User: The target is a DNA mismatch repair protein from Microbacterium.

Target sequence: MQILERDTPTFDLPPWVRLTRAAPTLWRVADADGRPLGHVRAIASGDEWSFRAERYHGGTRSFRSLGEFWAVSDAFDCLRYQR

Starting minibinder: DDDDDIDEALKLLEEFLKLAKDGRFPDKKSARELKRELKKLAEKSSDGAIAYLYLLFLLAARSKNNKASVFDLISEESSKLAKKFRKLYEQVFQ

Computed backbone of the complex, before any changes:
């Protein structure tokens, strides 16, 4: 069963964040220089959103979760500062 | 890396750990202030960035969906801060 969400969360974007929407609740995240950092995914939990930071893992050809955060800015910063 | 910056970062992280030991968490305003202070250090060095990541992971641990240990997410072998943070964590939680 698929649940189609009509609304998506809105963000206050830090100046360094470059977003490209890849799906209704999925964004590709790049830094100010356009370097790709990974994804942020909005996860519905009841009446709230949480935000999963995801990094591409070439070995499995998939994105792996770095964590889920209540503040989207924390998900962005997780991608920015984790190497 | 400046040892004074590492000591400042550990002091800020210790503030959070002592609350967490007592089953408490900083309120929204206090969490925002800790993030701001550690983010300043993150802009200065890789050890500062590691300290900031530790704070973010500790705050995220309140989420029912986060189960990874903070120590599993960051390599300790390349960071003076990470080695000291493990000792601090063990001292606080024993």
């Amino acid at each position: 069963m698929q649940i189609l969400e009509r609304d998506t969360p809105t963000f206050d974007l830090p100046p360094w964040v470059r977003l490209t929407r890849a799906a209704p609740t999925l964004w590709r995240v790049a830094d100010a220089d356009g370097r790709p950092l990974g994804h942020v995914r909005a996860i519905a939990s009841g009446d709230e959103w949480s935000f999963r930071a995801e990094r591409y893992h070439g070995g499995t050809r998939s994105f792996r979760s770095l964590g889920e955060f209540w503040a989207v800015s924390d998900a962005f910063d997780c991608l920015r500062y984790q190497r | 890396d400046d040892d004074d910056d590492i000591d400042e970062a550990l002091k800020l992280l210790e503030e959070f750990l002592k609350l967490a030991k007592d089953g408490r968490f900083p309120d929204k305003k206090s969490a925002r202030e800790l993030k701001r202070e550690l983010k300043k250090l993150a802009e200065k060095s890789s050890d500062g960035a590691i300290a900031y990541l530790y704070l973010l992971f500790l705050l995220a641990a309140r989420s029912k969906n986060n189960k990874a240990s903070v120590f599993d997410l960051i390599s300790e072998e390349s960071s003076k801060l990470a080695k000291k943070f493990r000792k601090l964590y063990e001292q606080v939680f024993q």

Model: All structures and binding effects discussed here are computed, not measured in a laboratory.

User: Should Glu43Asp+Ala49Gly+Leu56Val be considered a gain-of-binding variant?

Model: No, it is predicted to lose binding against the starting design. In a changed pose, Asp43 keeps the hydrogen bond to target Tyr81, but Gly49 leaves that ring and Val56 loses leucine's contacts with target Asp74 and Asp77. The smaller side chains may fill the interface less well.

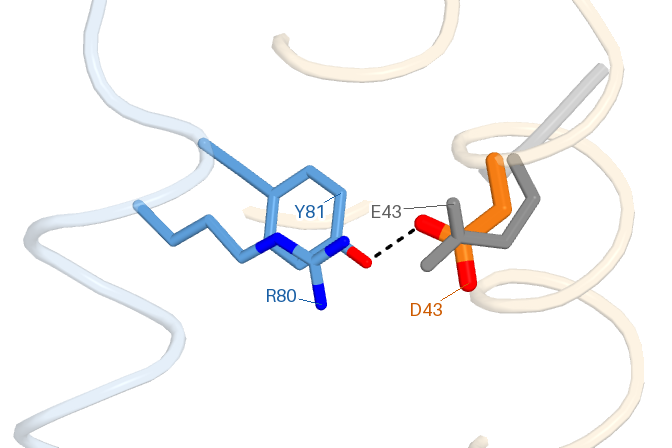
Glu43Asp near target Arg80 and Tyr81, with the old side chain gray, the new one orange and target residues blue. Each close-up shows one of several predicted models, with close polar atoms joined by dashes; a bond that most other predictions lack is treated as absent in the text.

User: Predict the effect of Lys39Glu+Ala42Val+Asn66Pro on complex formation.

Model: It is predicted to be strongly disfavoured. In helix 2, Lys39's salt bridge to target Asp77 gives way to a probably repulsive pairing of negative charges. The pose changes, and although Val42 still meets target Tyr81, loop residue Pro66 loses asparagine's hydrogen bond to the target's Glu68 backbone.

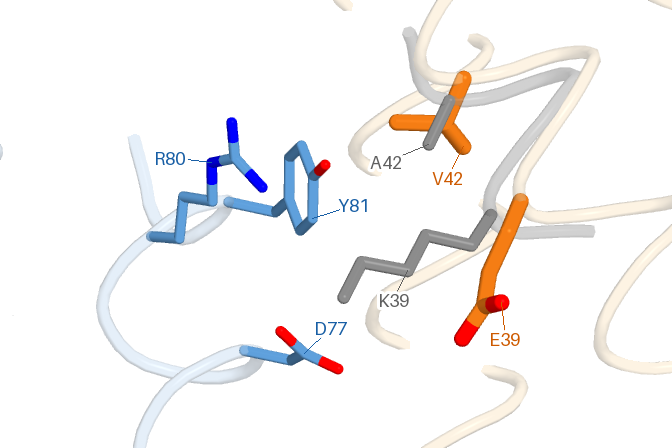
Lys39Glu+Ala42Val with target Asp77, Arg80 and Tyr81.

User: I'm worried Glu43Arg+Ala49Tyr+Tyr52Arg might wreck binding. Should I be?

Model: Yes, binding is predicted to worsen greatly. All three original residues touch target Tyr81, and Tyr52 also hydrogen-bonds to target Asp77. The variant cannot be placed reliably, so crowding around that ring is only a possible explanation.

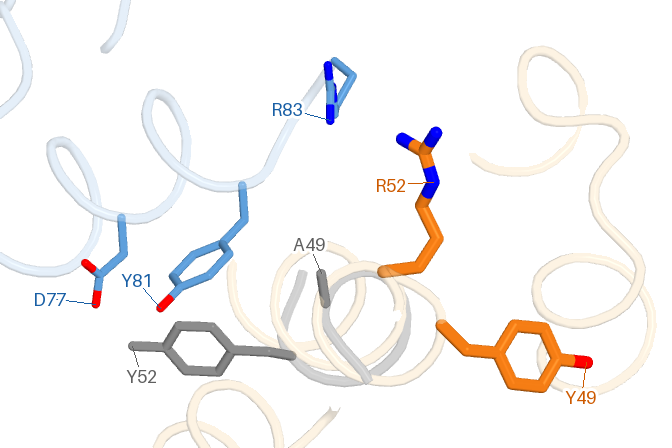
Tyr52Arg+Ala49Tyr laid onto the earlier pose, with target Asp77, Tyr81 and Arg83.

User: Is Leu53Asp predicted to be the better binder?

Model: No, it is predicted to be far worse, with no dependable binding arrangement. Leu53, in helix 3, rests against target Cys78, Tyr81 and Gln82. Aspartate probably pays heavily for burying a charge there.

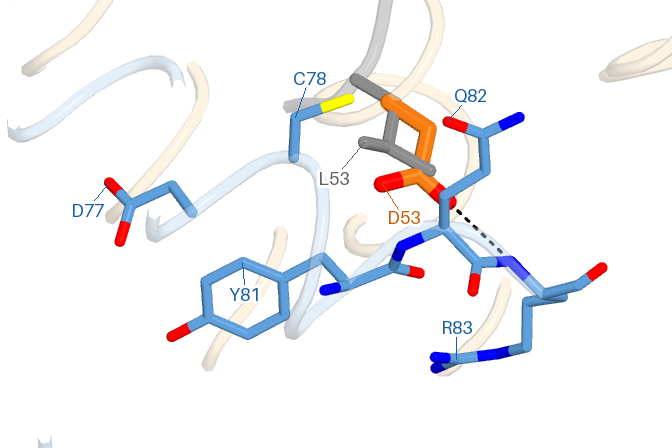
Leu53Asp with target Cys78, Tyr81 and Gln82.

User: How should Leu53Tyr+Ala60Leu+Ser63Arg rank against the working design?

Model: Far below it in predicted binding. Originally, Leu53 sits against the target helix, Ala60 meets target Phe69 and Ser63 grazes target Glu68. Enlarging all three may obstruct the fit, but the new contacts are uncertain.

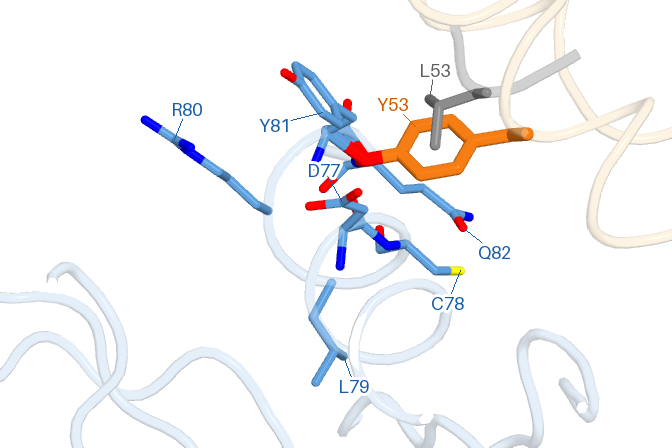
Leu53Tyr with target residues Asp77 through Gln82.

User: Does Glu43Gln count as a gain-of-binding variant?

Model: No, predicted binding is about the same, so the start remains the working design. Gln43 only brushes target Tyr81, and binder Asn66 loses its packing against target Glu68. Glutamate's hydrogen bond to that tyrosine appears dispensable.

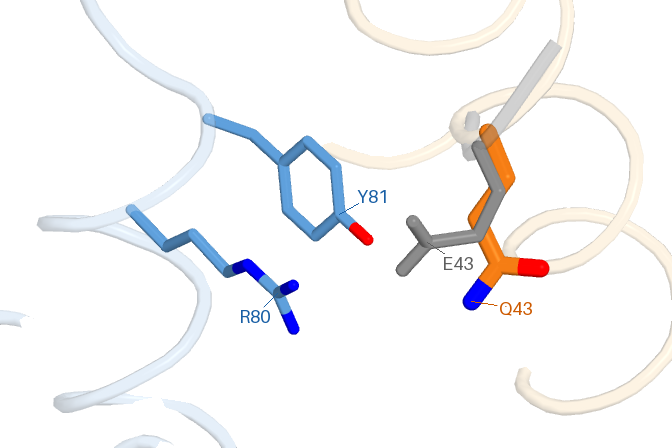
Glu43Gln with target Arg80 and Tyr81.

User: What does Phe57Arg do to complex formation?

Model: Complex formation is predicted to be favoured, and this becomes the working design. Phe57, in helix 3, contacts target Phe69 and Cys78. Arginine still lies against Phe69 and adds hydrogen bonds to the target's Gln82 and Leu66 backbone. These plausibly outweigh some lost packing, including at binder Lys35 and Leu56.

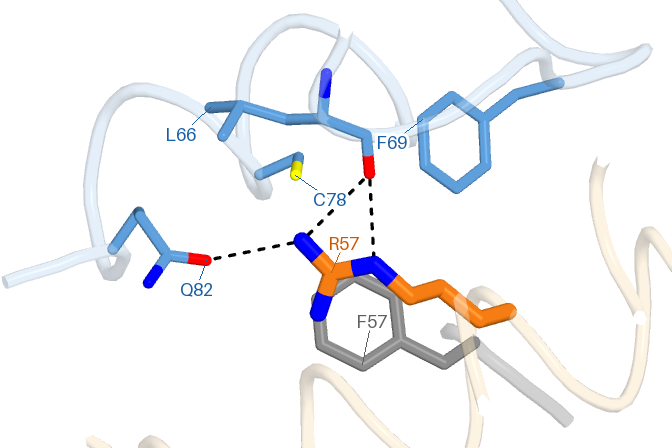
Phe57Arg with target Leu66, Phe69, Cys78 and Gln82.

User: Should I worry that Phe16Tyr+Lys18Leu+Arg57His might spoil binding?

Model: No, it is expected to enhance binding, and all three substitutions are carried forward. His57 loses the bond to target Leu66 but keeps the contact with target Phe69 and the hydrogen bond to target Gln82, a combination that may suit a compact polar ring. Positions 16 and 18, in helix 1, make no lasting target contact. This variant alone cannot apportion the credit.

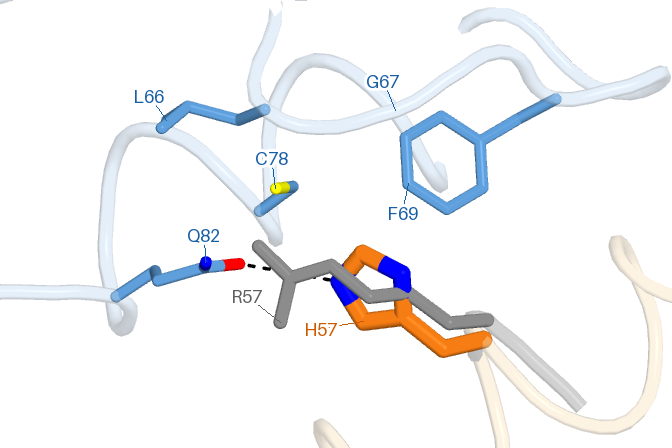
Arg57His with target Leu66, Phe69 and Gln82.

User: Is Tyr52His the better binder here?

Model: No, it is predicted to be worse. Histidine at this helix 3 position preserves the hydrogen bond to target Asp77 and the contact with target Tyr81, but no longer packs against the aspartate. Tyrosine's larger ring seems to contribute beyond hydrogen bonding.

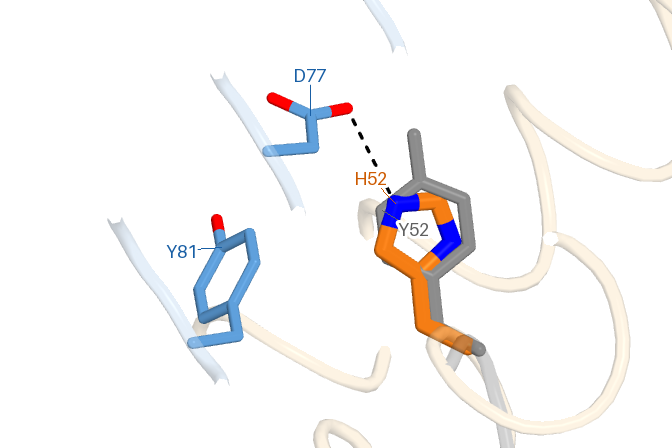
Tyr52His with target Asp77 and Tyr81.

User: Where does Asp5Lys+Leu13Val+Lys67Ala rank?

Model: Far below the working design in predicted binding. None of these helix 1 and loop positions steadily touches the target, before or after. Elsewhere, His57 loses its bond to target Gln82, and Arg62 replaces Ser63 against target Trp70. The effect is presumably indirect.

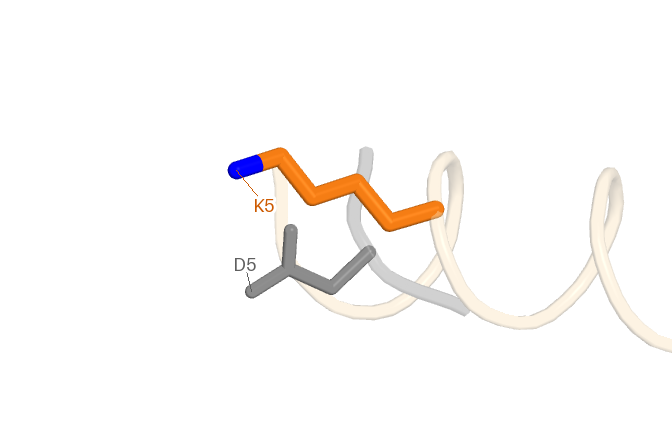
Asp5Lys, with no target residue close enough to draw.

User: Should Lys28Glu be considered a gain of binding?

Model: No, it is predicted to be neutral and is not kept. Neither side chain at this helix 2 position engages the target, which may explain why charge reversal is tolerated, although Lys35 loses its packing against target Asp74.

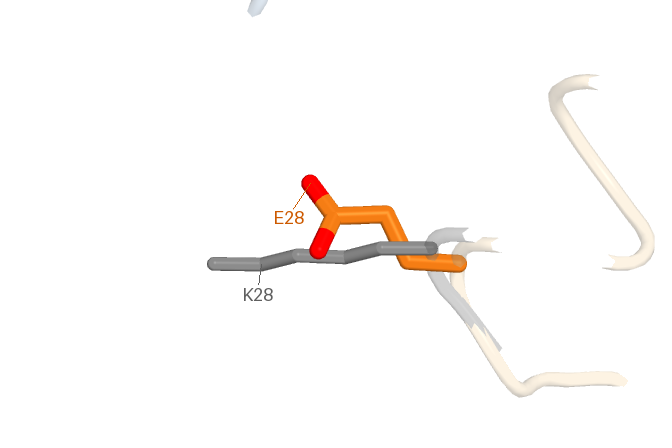
Lys28Glu, with no target residue near enough to show.

User: Predict how Leu13Val+Ile50Val+Ser79Lys affects complex formation.

Model: It is predicted to be strongly disfavoured. These positions have no stable target contacts in either design, yet the pose shifts: Ala61 gains a backbone hydrogen bond with target Glu68, while Leu73 loses its own to target Gln82. Both variants containing Leu13Val fare badly, perhaps through disturbed internal packing, but neither isolates it.

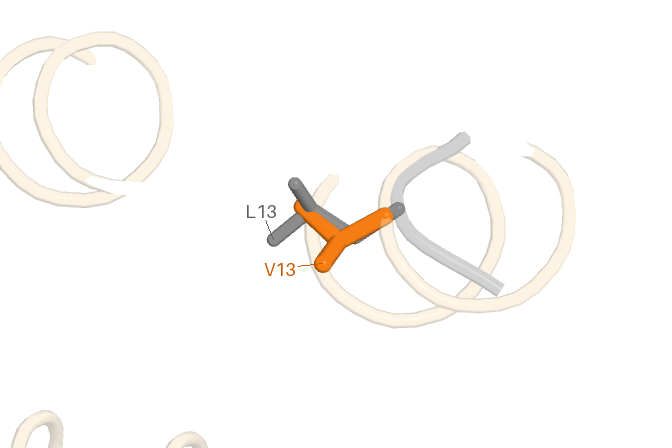
Leu13Val, with no target residue within drawing range.

User: I'm concerned Ser63Ala might damage binding. Should I be?

Model: No, it seems to leave predicted binding alone, and the working design keeps serine. Either residue at this loop position touches target Trp70, suggesting that the hydroxyl adds little.

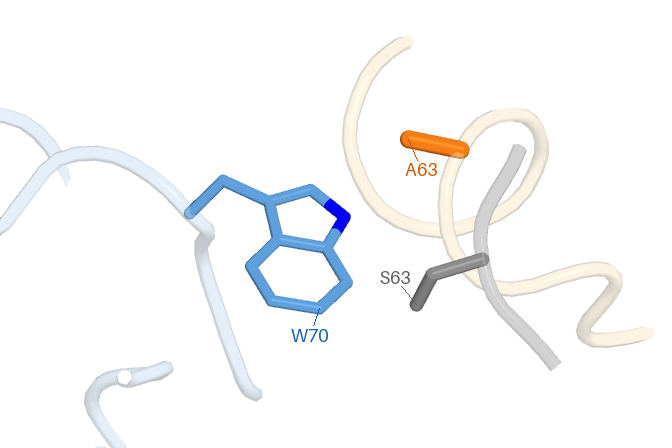
Ser63Ala with target Trp70.

User: Is Tyr52Lys+Leu56Arg+Ile74Val predicted to bind better?

Model: No, it is predicted to bind far worse, without a trustworthy placement. It replaces Tyr52, which meets target Asp77 and Tyr81, and Leu56, which meets target Asp74, while binder Ile74 only skims target Gln82. Positive charges apparently cannot stand in for that packing, even near aspartates.

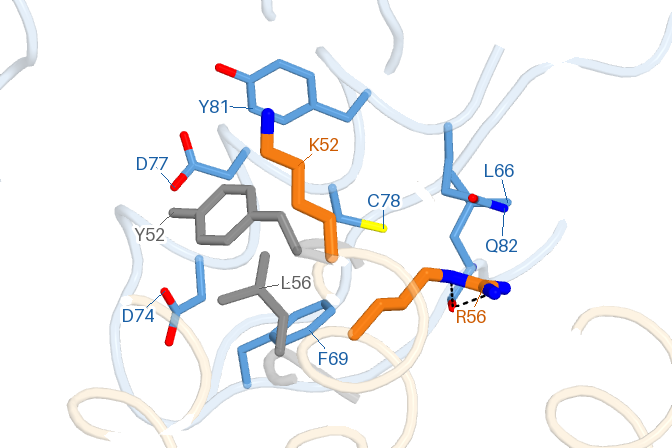
Leu56Arg+Tyr52Lys with target Asp74, Asp77 and Tyr81.

User: How does Ala42Phe rank against the working design?

Model: Far below it in predicted binding. Ala42, in helix 2, fits its methyl group against target Tyr81. No reliable pose emerges with phenylalanine, whose ring is probably too large for the space.

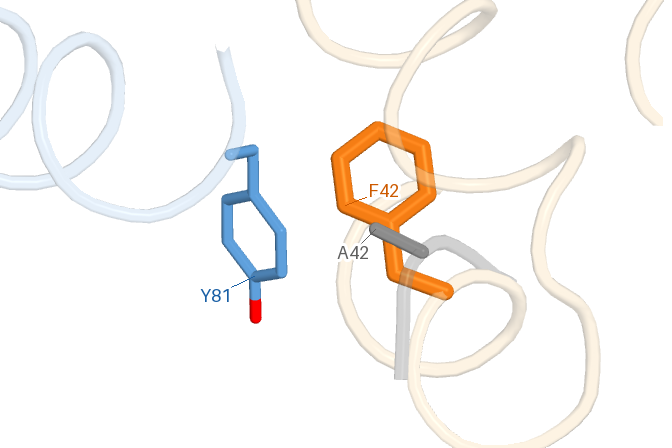
Ala42Phe laid onto the earlier pose, with target Tyr81.

User: Is Ile6Leu+Glu14Leu+Lys39Glu a gain-of-binding variant?

Model: No, it loses predicted binding. Positions 6 and 14 stay off the interface, while Glu39 again swaps the salt bridge with target Asp77 for like charges. Loop contacts also rearrange. Repulsion would fit both Lys39Glu variants, though each includes other substitutions.

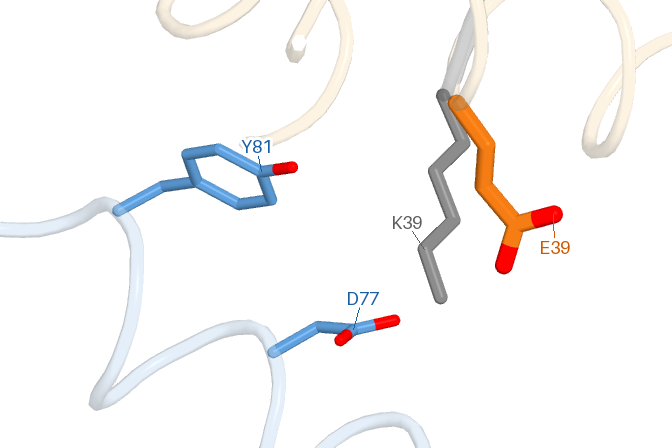
Lys39Glu with target Asp77 and Tyr81.

User: Predict the outcome of His57Arg for complex formation.

Model: It is predicted to be disfavoured. Arginine regains the bond to the target's Leu66 backbone, but here lacks histidine's contacts with target Phe69 and Gln82. With Tyr16 and Leu18 unchanged, this isolates a preference for histidine in this background.

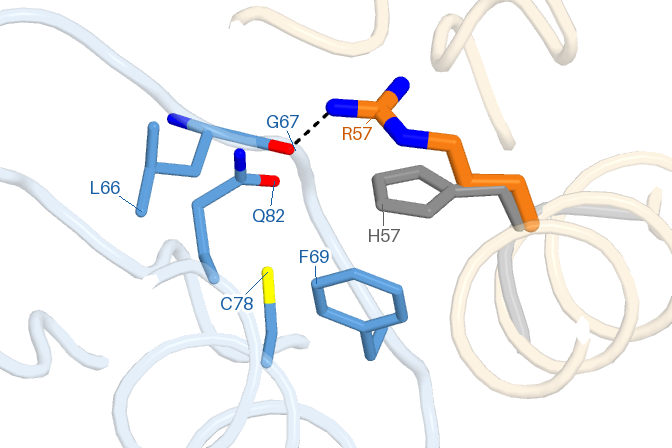
His57Arg with target Leu66, Phe69 and Gln82.

User: Should I fear for binding with Ser63His+Asn66Arg+Ile74His?

Model: Yes, binding is predicted to worsen. Among these loop residues, His63 still meets target Trp70, Arg66 gains that contact plus a salt bridge to target Glu68, and His74 loses a glancing touch on target Gln82. Losses elsewhere, including Leu73's backbone bond to that glutamine, may outweigh the gains.

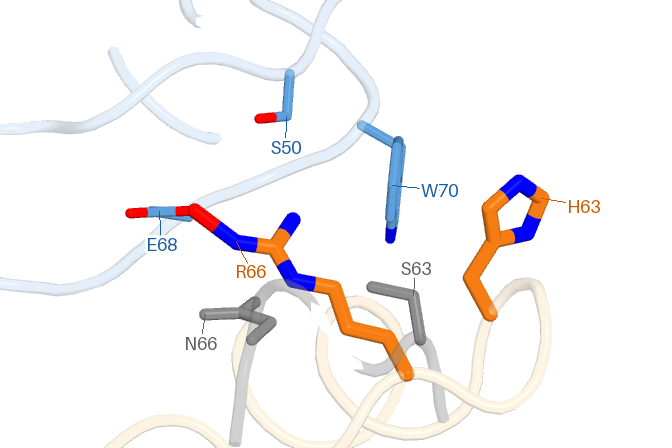
Asn66Arg+Ser63His with target Ser50, Glu68 and Trp70, the old binder laid onto the new pose.

User: Is Ala42Arg+Leu56His+Leu73Gln the better binder?

Model: No, it is predicted to be far worse. The original residues contact target Tyr81, Asp74 and Gln82 respectively, the last through the binder's backbone. Bulky polar groups may disrupt the packing, but the modelled complex is too uncertain to show how.

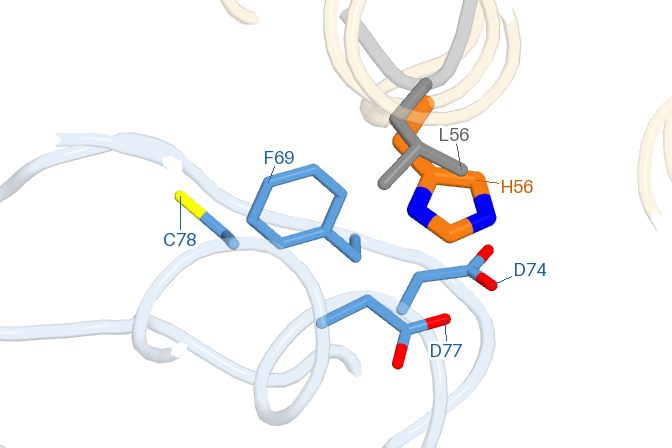
Leu56His with target Phe69, Asp74, Asp77 and Cys78.

User: Which design is best overall?

Model: The one carrying Phe16Tyr+Lys18Leu+Phe57His, which is predicted to bind far better than the start, with a confidently modelled interface.

Its sequence: DDDDDIDEALKLLEEYLLLAKDGRFPDKKSARELKRELKKLAEKSSDGAIAYLYLLHLLAARSKNNKASVFDLISEESSKLAKKFRKLYEQVFQ

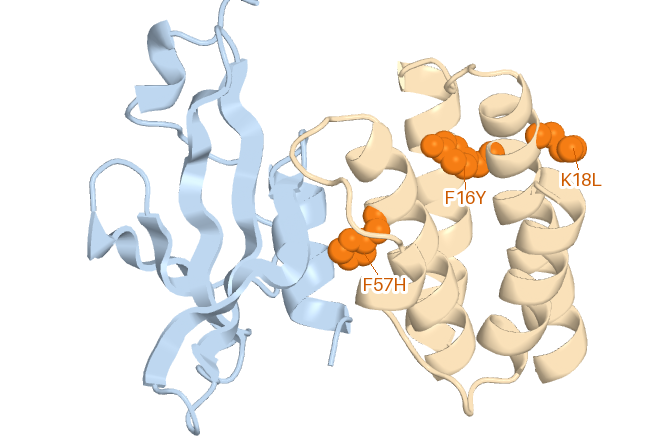
The final complex, with the target pale blue, the binder pale orange and the Phe16Tyr+Lys18Leu+Phe57His side chains as orange spheres.

User: What does this target want from a binder?

Model: The predictions favour close packing around target Tyr81, supplied by small Ala42 and Ala49, hydrophobic Leu53 and aromatic Tyr52. The target's Asp74 and Asp77 pair with binder Lys35 and Lys39, with Leu56 packed alongside. Position 57 does best with histidine, which both lies against target Phe69 and hydrogen-bonds to target Gln82. Small residues at 60 and 63 meet target Phe69 and Trp70, and Leu73's backbone also bonds to target Gln82.

The predictions argue against a bulky residue at 42, aspartate at 53 and histidine at 52. Combined substitutions suggest, less firmly, avoiding negative charge at 39, replacing Leu56 or shrinking Leu13, even though that last residue lies outside the interface.